Substitutions in a minibinder against a Knr4/Smi1-like protein

The target was a Knr4/Smi1-like domain-containing protein from Bremerella volcania.

Target sequence: MIDWDGFLARLKSHPSHGHRILPPCSPSTKSAIEQQLGPLPEDISQMVDRFSGAELFVDFATIFRLTDDPPLPPLEWAVEWCIDAMTTKWRVAGTGREQDWALAMTNYGGLILLDSQGLVKEWDTGQATWLNKDISLQDWLDGIMTEGESLMEDS

Starting minibinder: METPEEQDRRIIDEIAAALRSPGLPDADALVARIRAHEDEIVAKAARTDRDEHRYNVLIKARYLVLAFR

In silico complex, binder last:
């Protein structure tokens, strides 16, 4: 179980690190997406109750909004940067992807998926291959925080 | 004459429409067009905060196209 409250507190304690954290998703919007795509993984369900979408460490990592409701201007957040749209596209793009949830992307071209076991897989969009498979979501988040904090300290 | 904001909206709408299509035909051509807009921004002598935001949006769009080609 991810400690999303602790994650948010860590981000907010370093405002100079260039985080943008979007508001939580409403319960009715969450229910509509679950009717469309099936039950959310527990970690995503709990995430969107606290925040729905984030840019981390300026542009290093993007955690997708659940959906584009309410709409944001396209230059701030494209509809395709949302869990519902990315998950739909991912699931139809290839065999073996039917139970995956698209959660996030990195500025080096990593697409972050959660599989049916709740484990993270990272797809290299440039090379069309897997970078990482079967790591915990917590390990992925810890890696993003460590690398992101290092990038801010080195710049 | 099209304002920079109108041009940006048109580009993003085109990318979004392509990403909604099944199969994503001509992905390489779309990538090339996105990169051309990225290059326009990089070539500016003085980039604004808006330009930096546009650049980040375009990079993410390119990666989305690559993910679904």
């Amino acid at each position: 179980m991810i400690d999303w409250d602790g994650f948010l507190a860590r981000l907010k304690s370093h405002p100079s690190h260039g985080h943008r954290i979007l508001p939580p998703c409403s319960p009715s919007t969450k229910s509509a997406i679950e009717q469309q795509l099936g039950p959310l993984p527990e970690d995503i369900s709990q995430m969107v109750d606290r925040f729905s979408g984030a840019e981390l460490f300026v542009d290093f990592a993007t955690i997708f909004r659940l959906t584009d409701d309410p709409p944001l201007p396209p230059l701030e957040w494209a509809v395709e940067w949302c869990i519902d749209a990315m998950t739909t596209k991912w699931r139809v793009a290839g065999t073996g992807r039917e139970q995956d949830w698209a959660l996030a992307m990195t500025n080096y071209g990593g697409l972050i998926l959660l599989d049916s076991q709740g484990l993270v897989k990272e797809w290299d969009t440039g090379q069309a291959t897997w970078l990482n498979k079967d790591i915990s979501l917590q390990d992925w988040l810890d890696g993003i925080m460590t690398e992101g904090e290092s990038l801010m300290e080195d710049s | 004459m099209e304002t920079p904001e109108e041009q940006d909206r048109r580009i993003i709408d085109e990318i979004a429409a392509a990403l909604r299509s099944p199969g994503l035909p001509d992905a390489d051509a779309l990538v090339a067009r996105i990169r051309a807009h990225e290059d326009e921004i990089v070539a500016k002598a003085a980039r604004t905060d808006r330009d930096e935001h546009r650049y980040n949006v375009l990079i993410k769009a390119r990666y989305l196209v690559l993910a679904f080609r």

Binding was never measured, and every structure and outcome here is a computed prediction.

The first variant changed the binder's Y to W at position 63 and F to D at 68. Y63 had rested against target Y108 and G109, and F68 against M86, K89 and W90. The pair was a predicted loss for binding. No reliable pose emerged, perhaps because aspartate suits that largely nonpolar patch poorly, though the bulkier tryptophan could also be responsible.

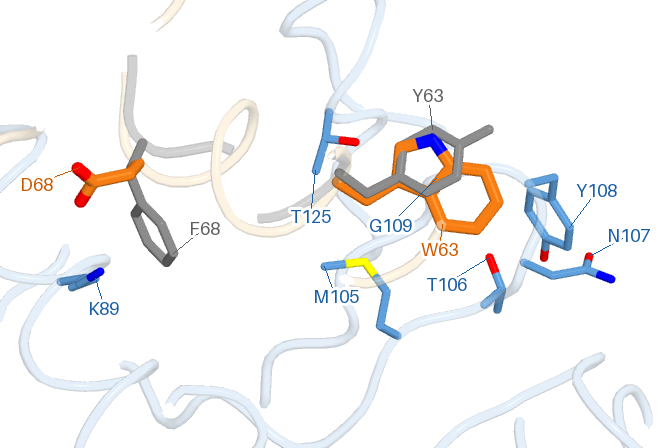
Y to W at 63 and F to D at 68 near target K89, Y108 and G109, with old side chains gray, new ones orange and target residues blue. Only one of the repeated predictions is pictured each time, with dashes for its possible hydrogen bonds; only those that persist from model to model count as bonds in the text.

Next came L to F at position 64, where the third-helix leucine touched target E80, W81, M86 and M105. Versus the starting design, it was predicted to bind about equally well and was not kept. The ring retained only M86, so the extra bulk apparently bought nothing.

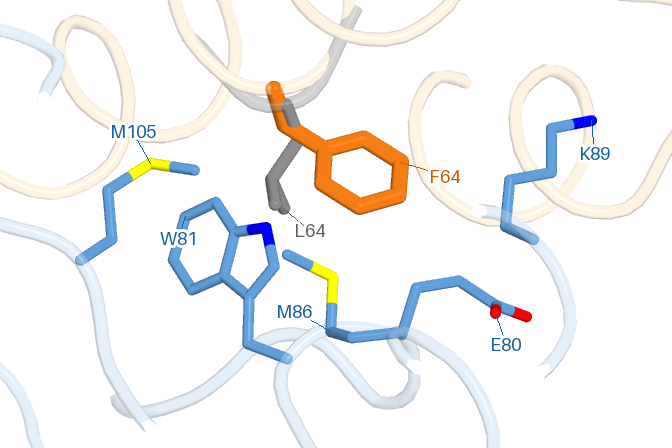
L to F at 64, with target W81, M86 and M105.

R to A at position 50, which grazed target L75, was paired with F to R at 68, on the M86 patch. This was expected to weaken binding. The model could not place the binder confidently; arginine beside target K89 is a plausible but untested cause.

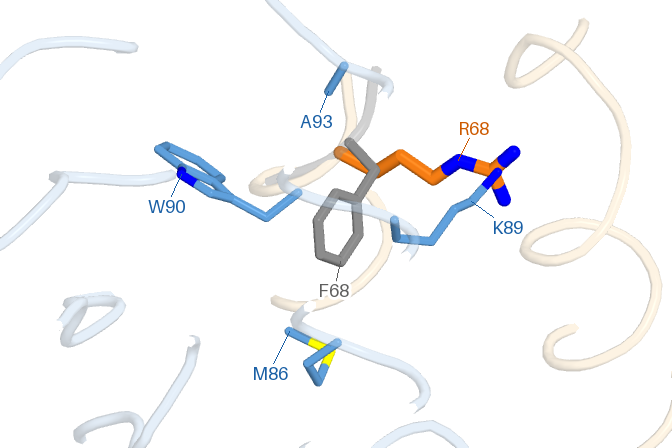
F to R at 68, overlaid on the earlier pose, with target M86, K89 and W90.

Another variant combined V to I at position 57, A to N at 67, F to W at 68 and R to L at 69. V57 had touched target W81, A67 T125 and F68 its usual patch, while R69 had no stable partner. Predicted binding went down. With no dependable pose, the blame could not be assigned.

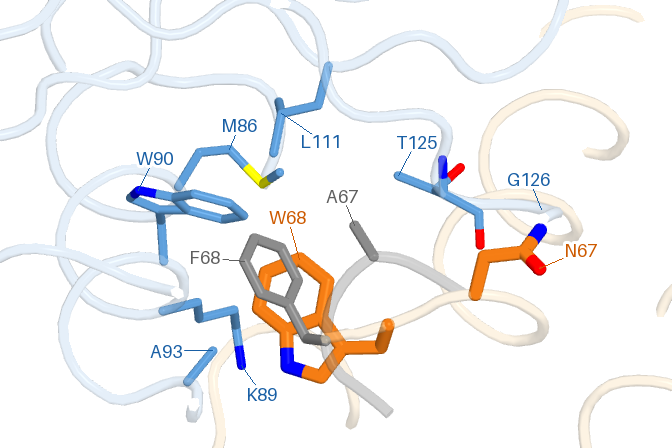
F to W at 68 and A to N at 67, with target M86, W90 and T125.

The following variant carried L to I at position 19, S to A at 21, L to M at 64 and A to L at 67. Binder L19 and S21 had made backbone hydrogen bonds to target K89, L64 lay against W81 and its neighbors, and A67 met T125. The set was roughly neutral for predicted binding and was dropped. L67 added target L111, but those hydrogen bonds disappeared and M64 missed M105, so gains and losses may have cancelled.

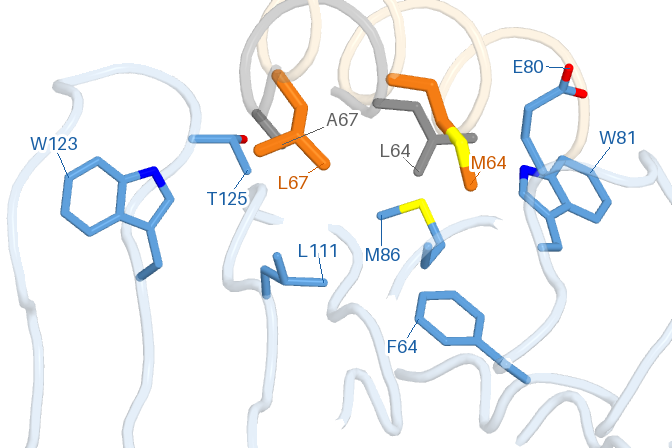
L to M at 64 and A to L at 67, with target W81, M86, L111 and T125.

N to K at position 56 altered a third-helix residue lying against target D59. It was predicted to bind better than the starting sequence and became the working design. Lysine kept that contact, and binder G23 gained a backbone hydrogen bond to target K89. Charge complementarity with D59 is the likely reason, although no salt bridge appeared there.

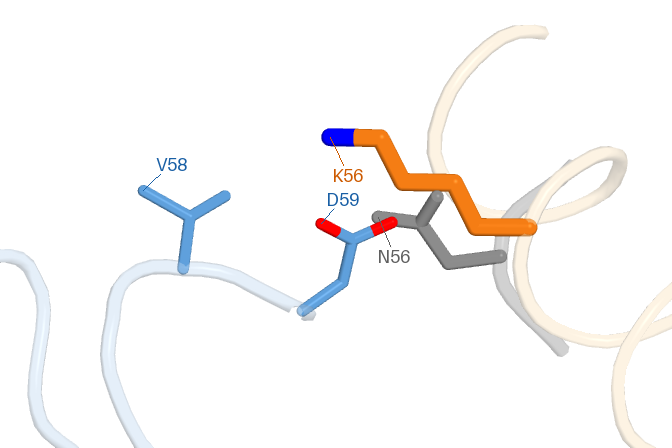
N to K at 56, with target V58 and D59.

Onto this went E to D at position 5, I to L at 12, L to F at 24 and L to I at 64. E5 had no steady partner, I12 and L24 only brushed target L75 and K89 respectively, and L64 touched W81, M86 and M105. The combination was expected to improve binding and was carried forward whole. D5 and L12 reached target W77, and L12 also W81, while F24 and I64 kept their predecessors' partners. Better packing of the first helix may have contributed.

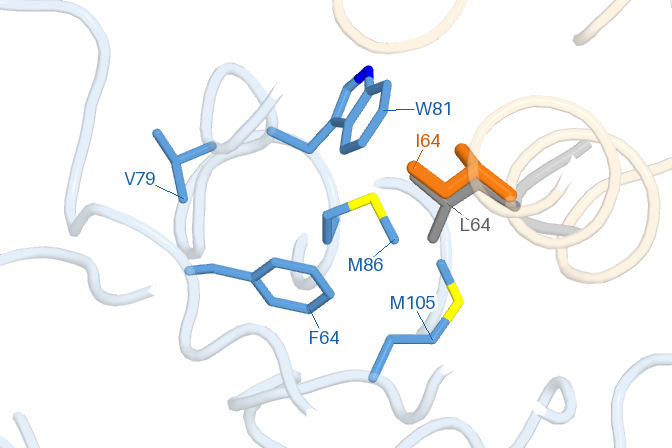
L to I at 64, with target W81, M86 and M105.

L to I at position 12 was then tried with Y to N at 63. L12 had contacted target W77 and W81, and Y63 covered M105, Y108 and G109. Predicted binding fell sharply. No trustworthy pose remained; small, polar asparagine probably cannot replace the ring, though position 12 changed too.

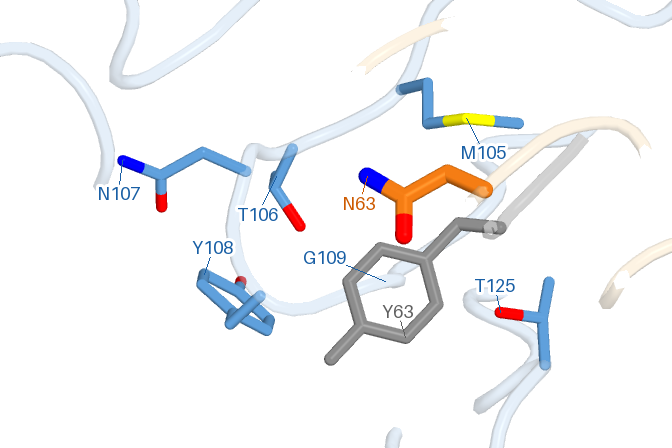
Y to N at 63, with target M105, Y108 and G109.

The next pair was L to Y at position 19 and K to A at 60. L19 had touched target M86 and K89, while K60 made a salt bridge to E55 and hydrogen bonds to T62 and the D59 backbone. This was a large predicted loss. The pose shifted, and although Y19 added target E80 and A85, A60 retained only W81. Losing the lysine's polar network seems the likelier cause.

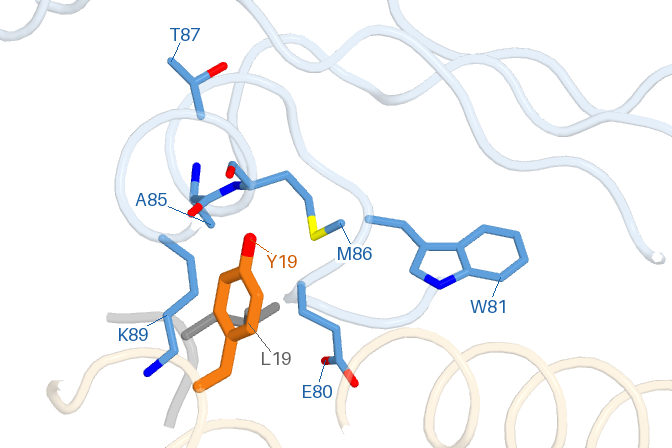
L to Y at 19, with target E80, A85, M86 and K89.

I to L at position 64 restored the original residue against target W81, M86 and M105. Versus the working design, it was predicted to bind far worse. Leucine had the same partners, but binder D5 lost target W77 and Y63 lost M105. Isoleucine's branching near the backbone may seat the helix better in this background.

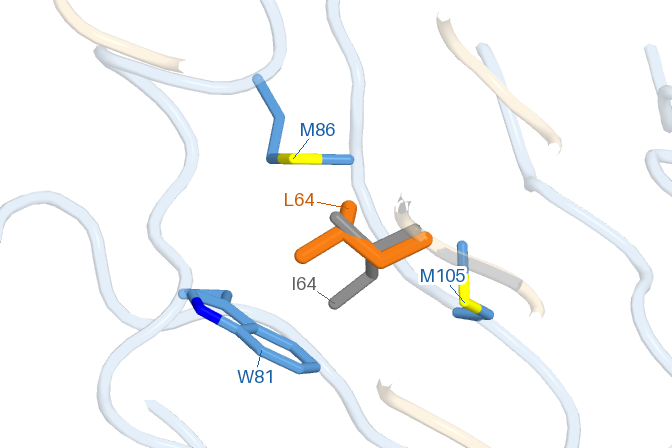
I to L at 64, with target W81, M86 and M105.

V to I at position 57 came with A to T at 61; the old residues touched target W77 and, faintly, W81, respectively. The pair was expected to weaken binding greatly. The binder shifted, I57 met L75 and W81, and the first helix's D5, D8 and L12 left W77. The added bulk may not have fitted.

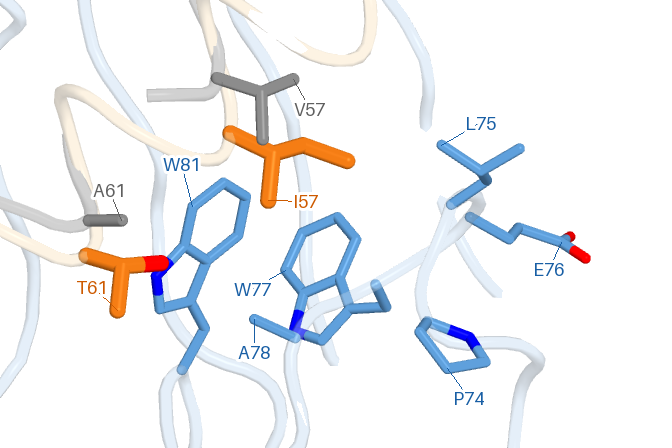
V to I at 57 and A to T at 61, with target L75, W77 and W81.

Another set comprised R to F at position 9, K to R at 60, Y to E at 63 and F to V at 68. R9 had lain on target W77, K60 bridged to E55, Y63 covered Y108 and F68 met W90. The predicted direction was steeply downward. No credible pose was found, and disturbing several third-helix contacts at once was perhaps too much.

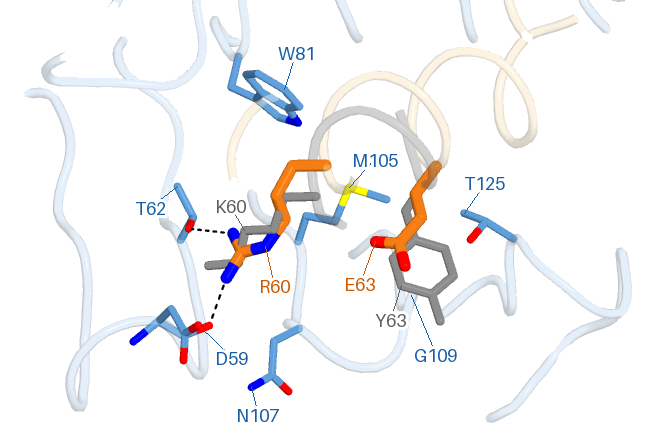
K to R at 60 and Y to E at 63, with target D59, T62, M105 and G109.

In the first helix, I to L at position 11 accompanied A to K at 18. I11 had no consistent target contact, and A18 hydrogen-bonded through its backbone to target K89. This was a predicted gain, and both substitutions entered the working design. The contacts at those positions were unchanged and offer little explanation, though binder I15 newly reached target W81.

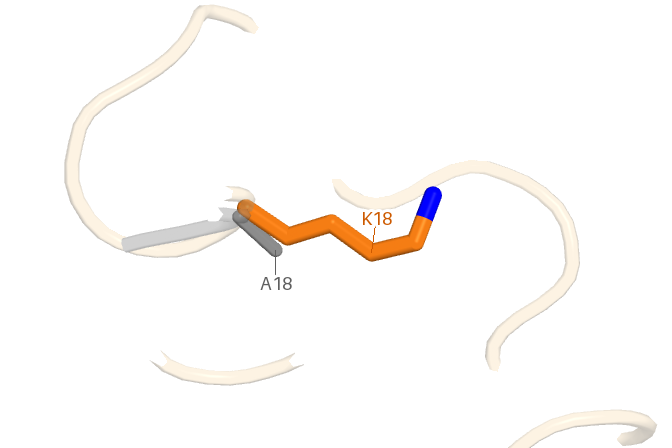
A to K at 18, with no target residue close enough to draw.

F to L at position 24 reverted a loop residue that only skimmed target K89. It was predicted to bind better than the working design and was kept. Leucine now settled on target V92 and A93, while binder D13 no longer sat near the like-charged E80. The smaller side chain probably fitted this nonpolar helical surface more easily.

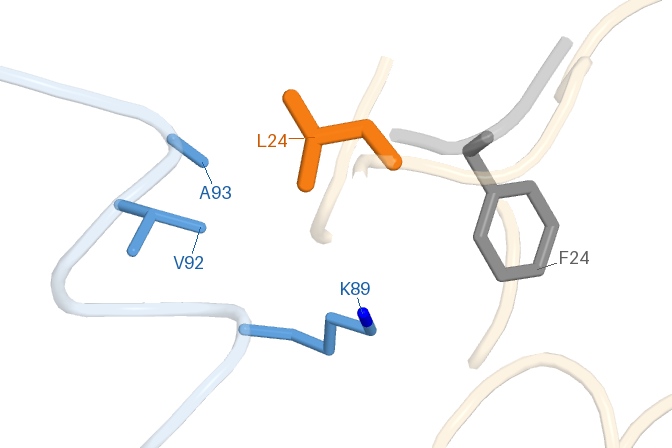
F to L at 24, with target K89, V92 and A93.

R to M at position 9 replaced a first-helix residue in slight contact with target W77 and A78. It was expected to weaken binding. Methionine lay on P74 and L75 instead, and binder K60 lost its hydrogen bond to the target D59 backbone, possibly reflecting a less favorable seating.

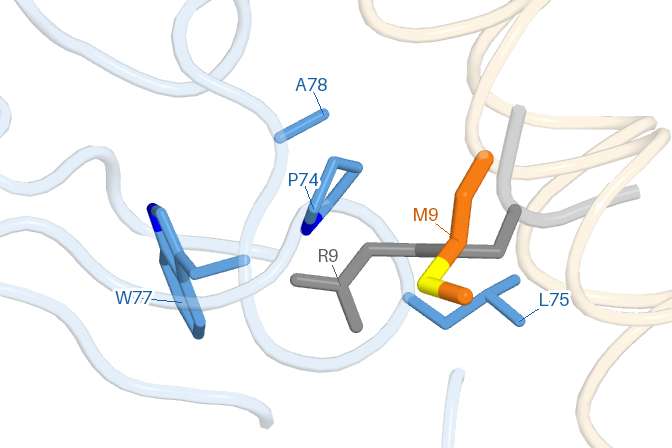
R to M at 9, with target P74, L75, W77 and A78.

P to A at position 22 changed a loop residue at the fringe of target K89. Predicted binding dropped a long way. Alanine made the same faint contact, but binder R20 lost its salt bridge to target D68 and L24 lost V92. Proline's rigidity presumably held the loop in shape.

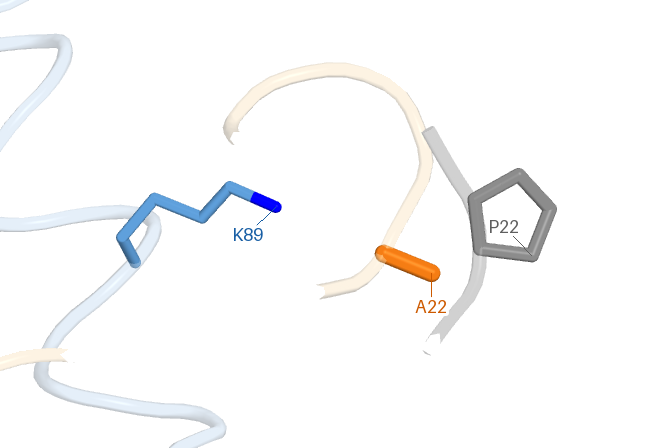
P to A at 22 near target K89, with the old binder overlaid on the new pose.

The best design overall was the variant that restored L24. It carried D5, L11, L12, K18, K56 and I64, had a confidently modelled interface, and was predicted to bind far better than the start.

Final sequence: METPDEQDRRLLDEIAAKLRSPGLPDADALVARIRAHEDEIVAKAARTDRDEHRYKVLIKARYIVLAFR

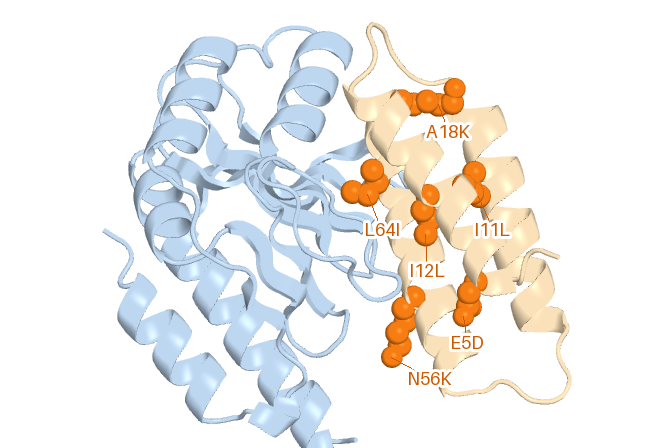
The final complex, with the target pale blue, the binder pale orange and side chains that differ from the start as orange spheres.

The predictions favor nonpolar packing around target W81, supplied by binder I15, L19, A61 and I64, with isoleucine clearly preferred to leucine at 64 in the improved background. They favor lysines at binder 56 and 60 facing target D59 and E55, and the final pose paired R20 with target D68 and D84. In the binder's loop, they favor proline at 22, leucine at 24 against target V92 and A93, and backbone hydrogen bonds to K89.

Binder Y63, over target Y108 and G109, and F68, on M86, K89 and W90, look best left alone: every variant replacing either lost a confident pose, although none changed one in isolation. The predictions also argue against methionine at binder position 9 and, less directly, against replacing K60 or enlarging 57 and 61 together.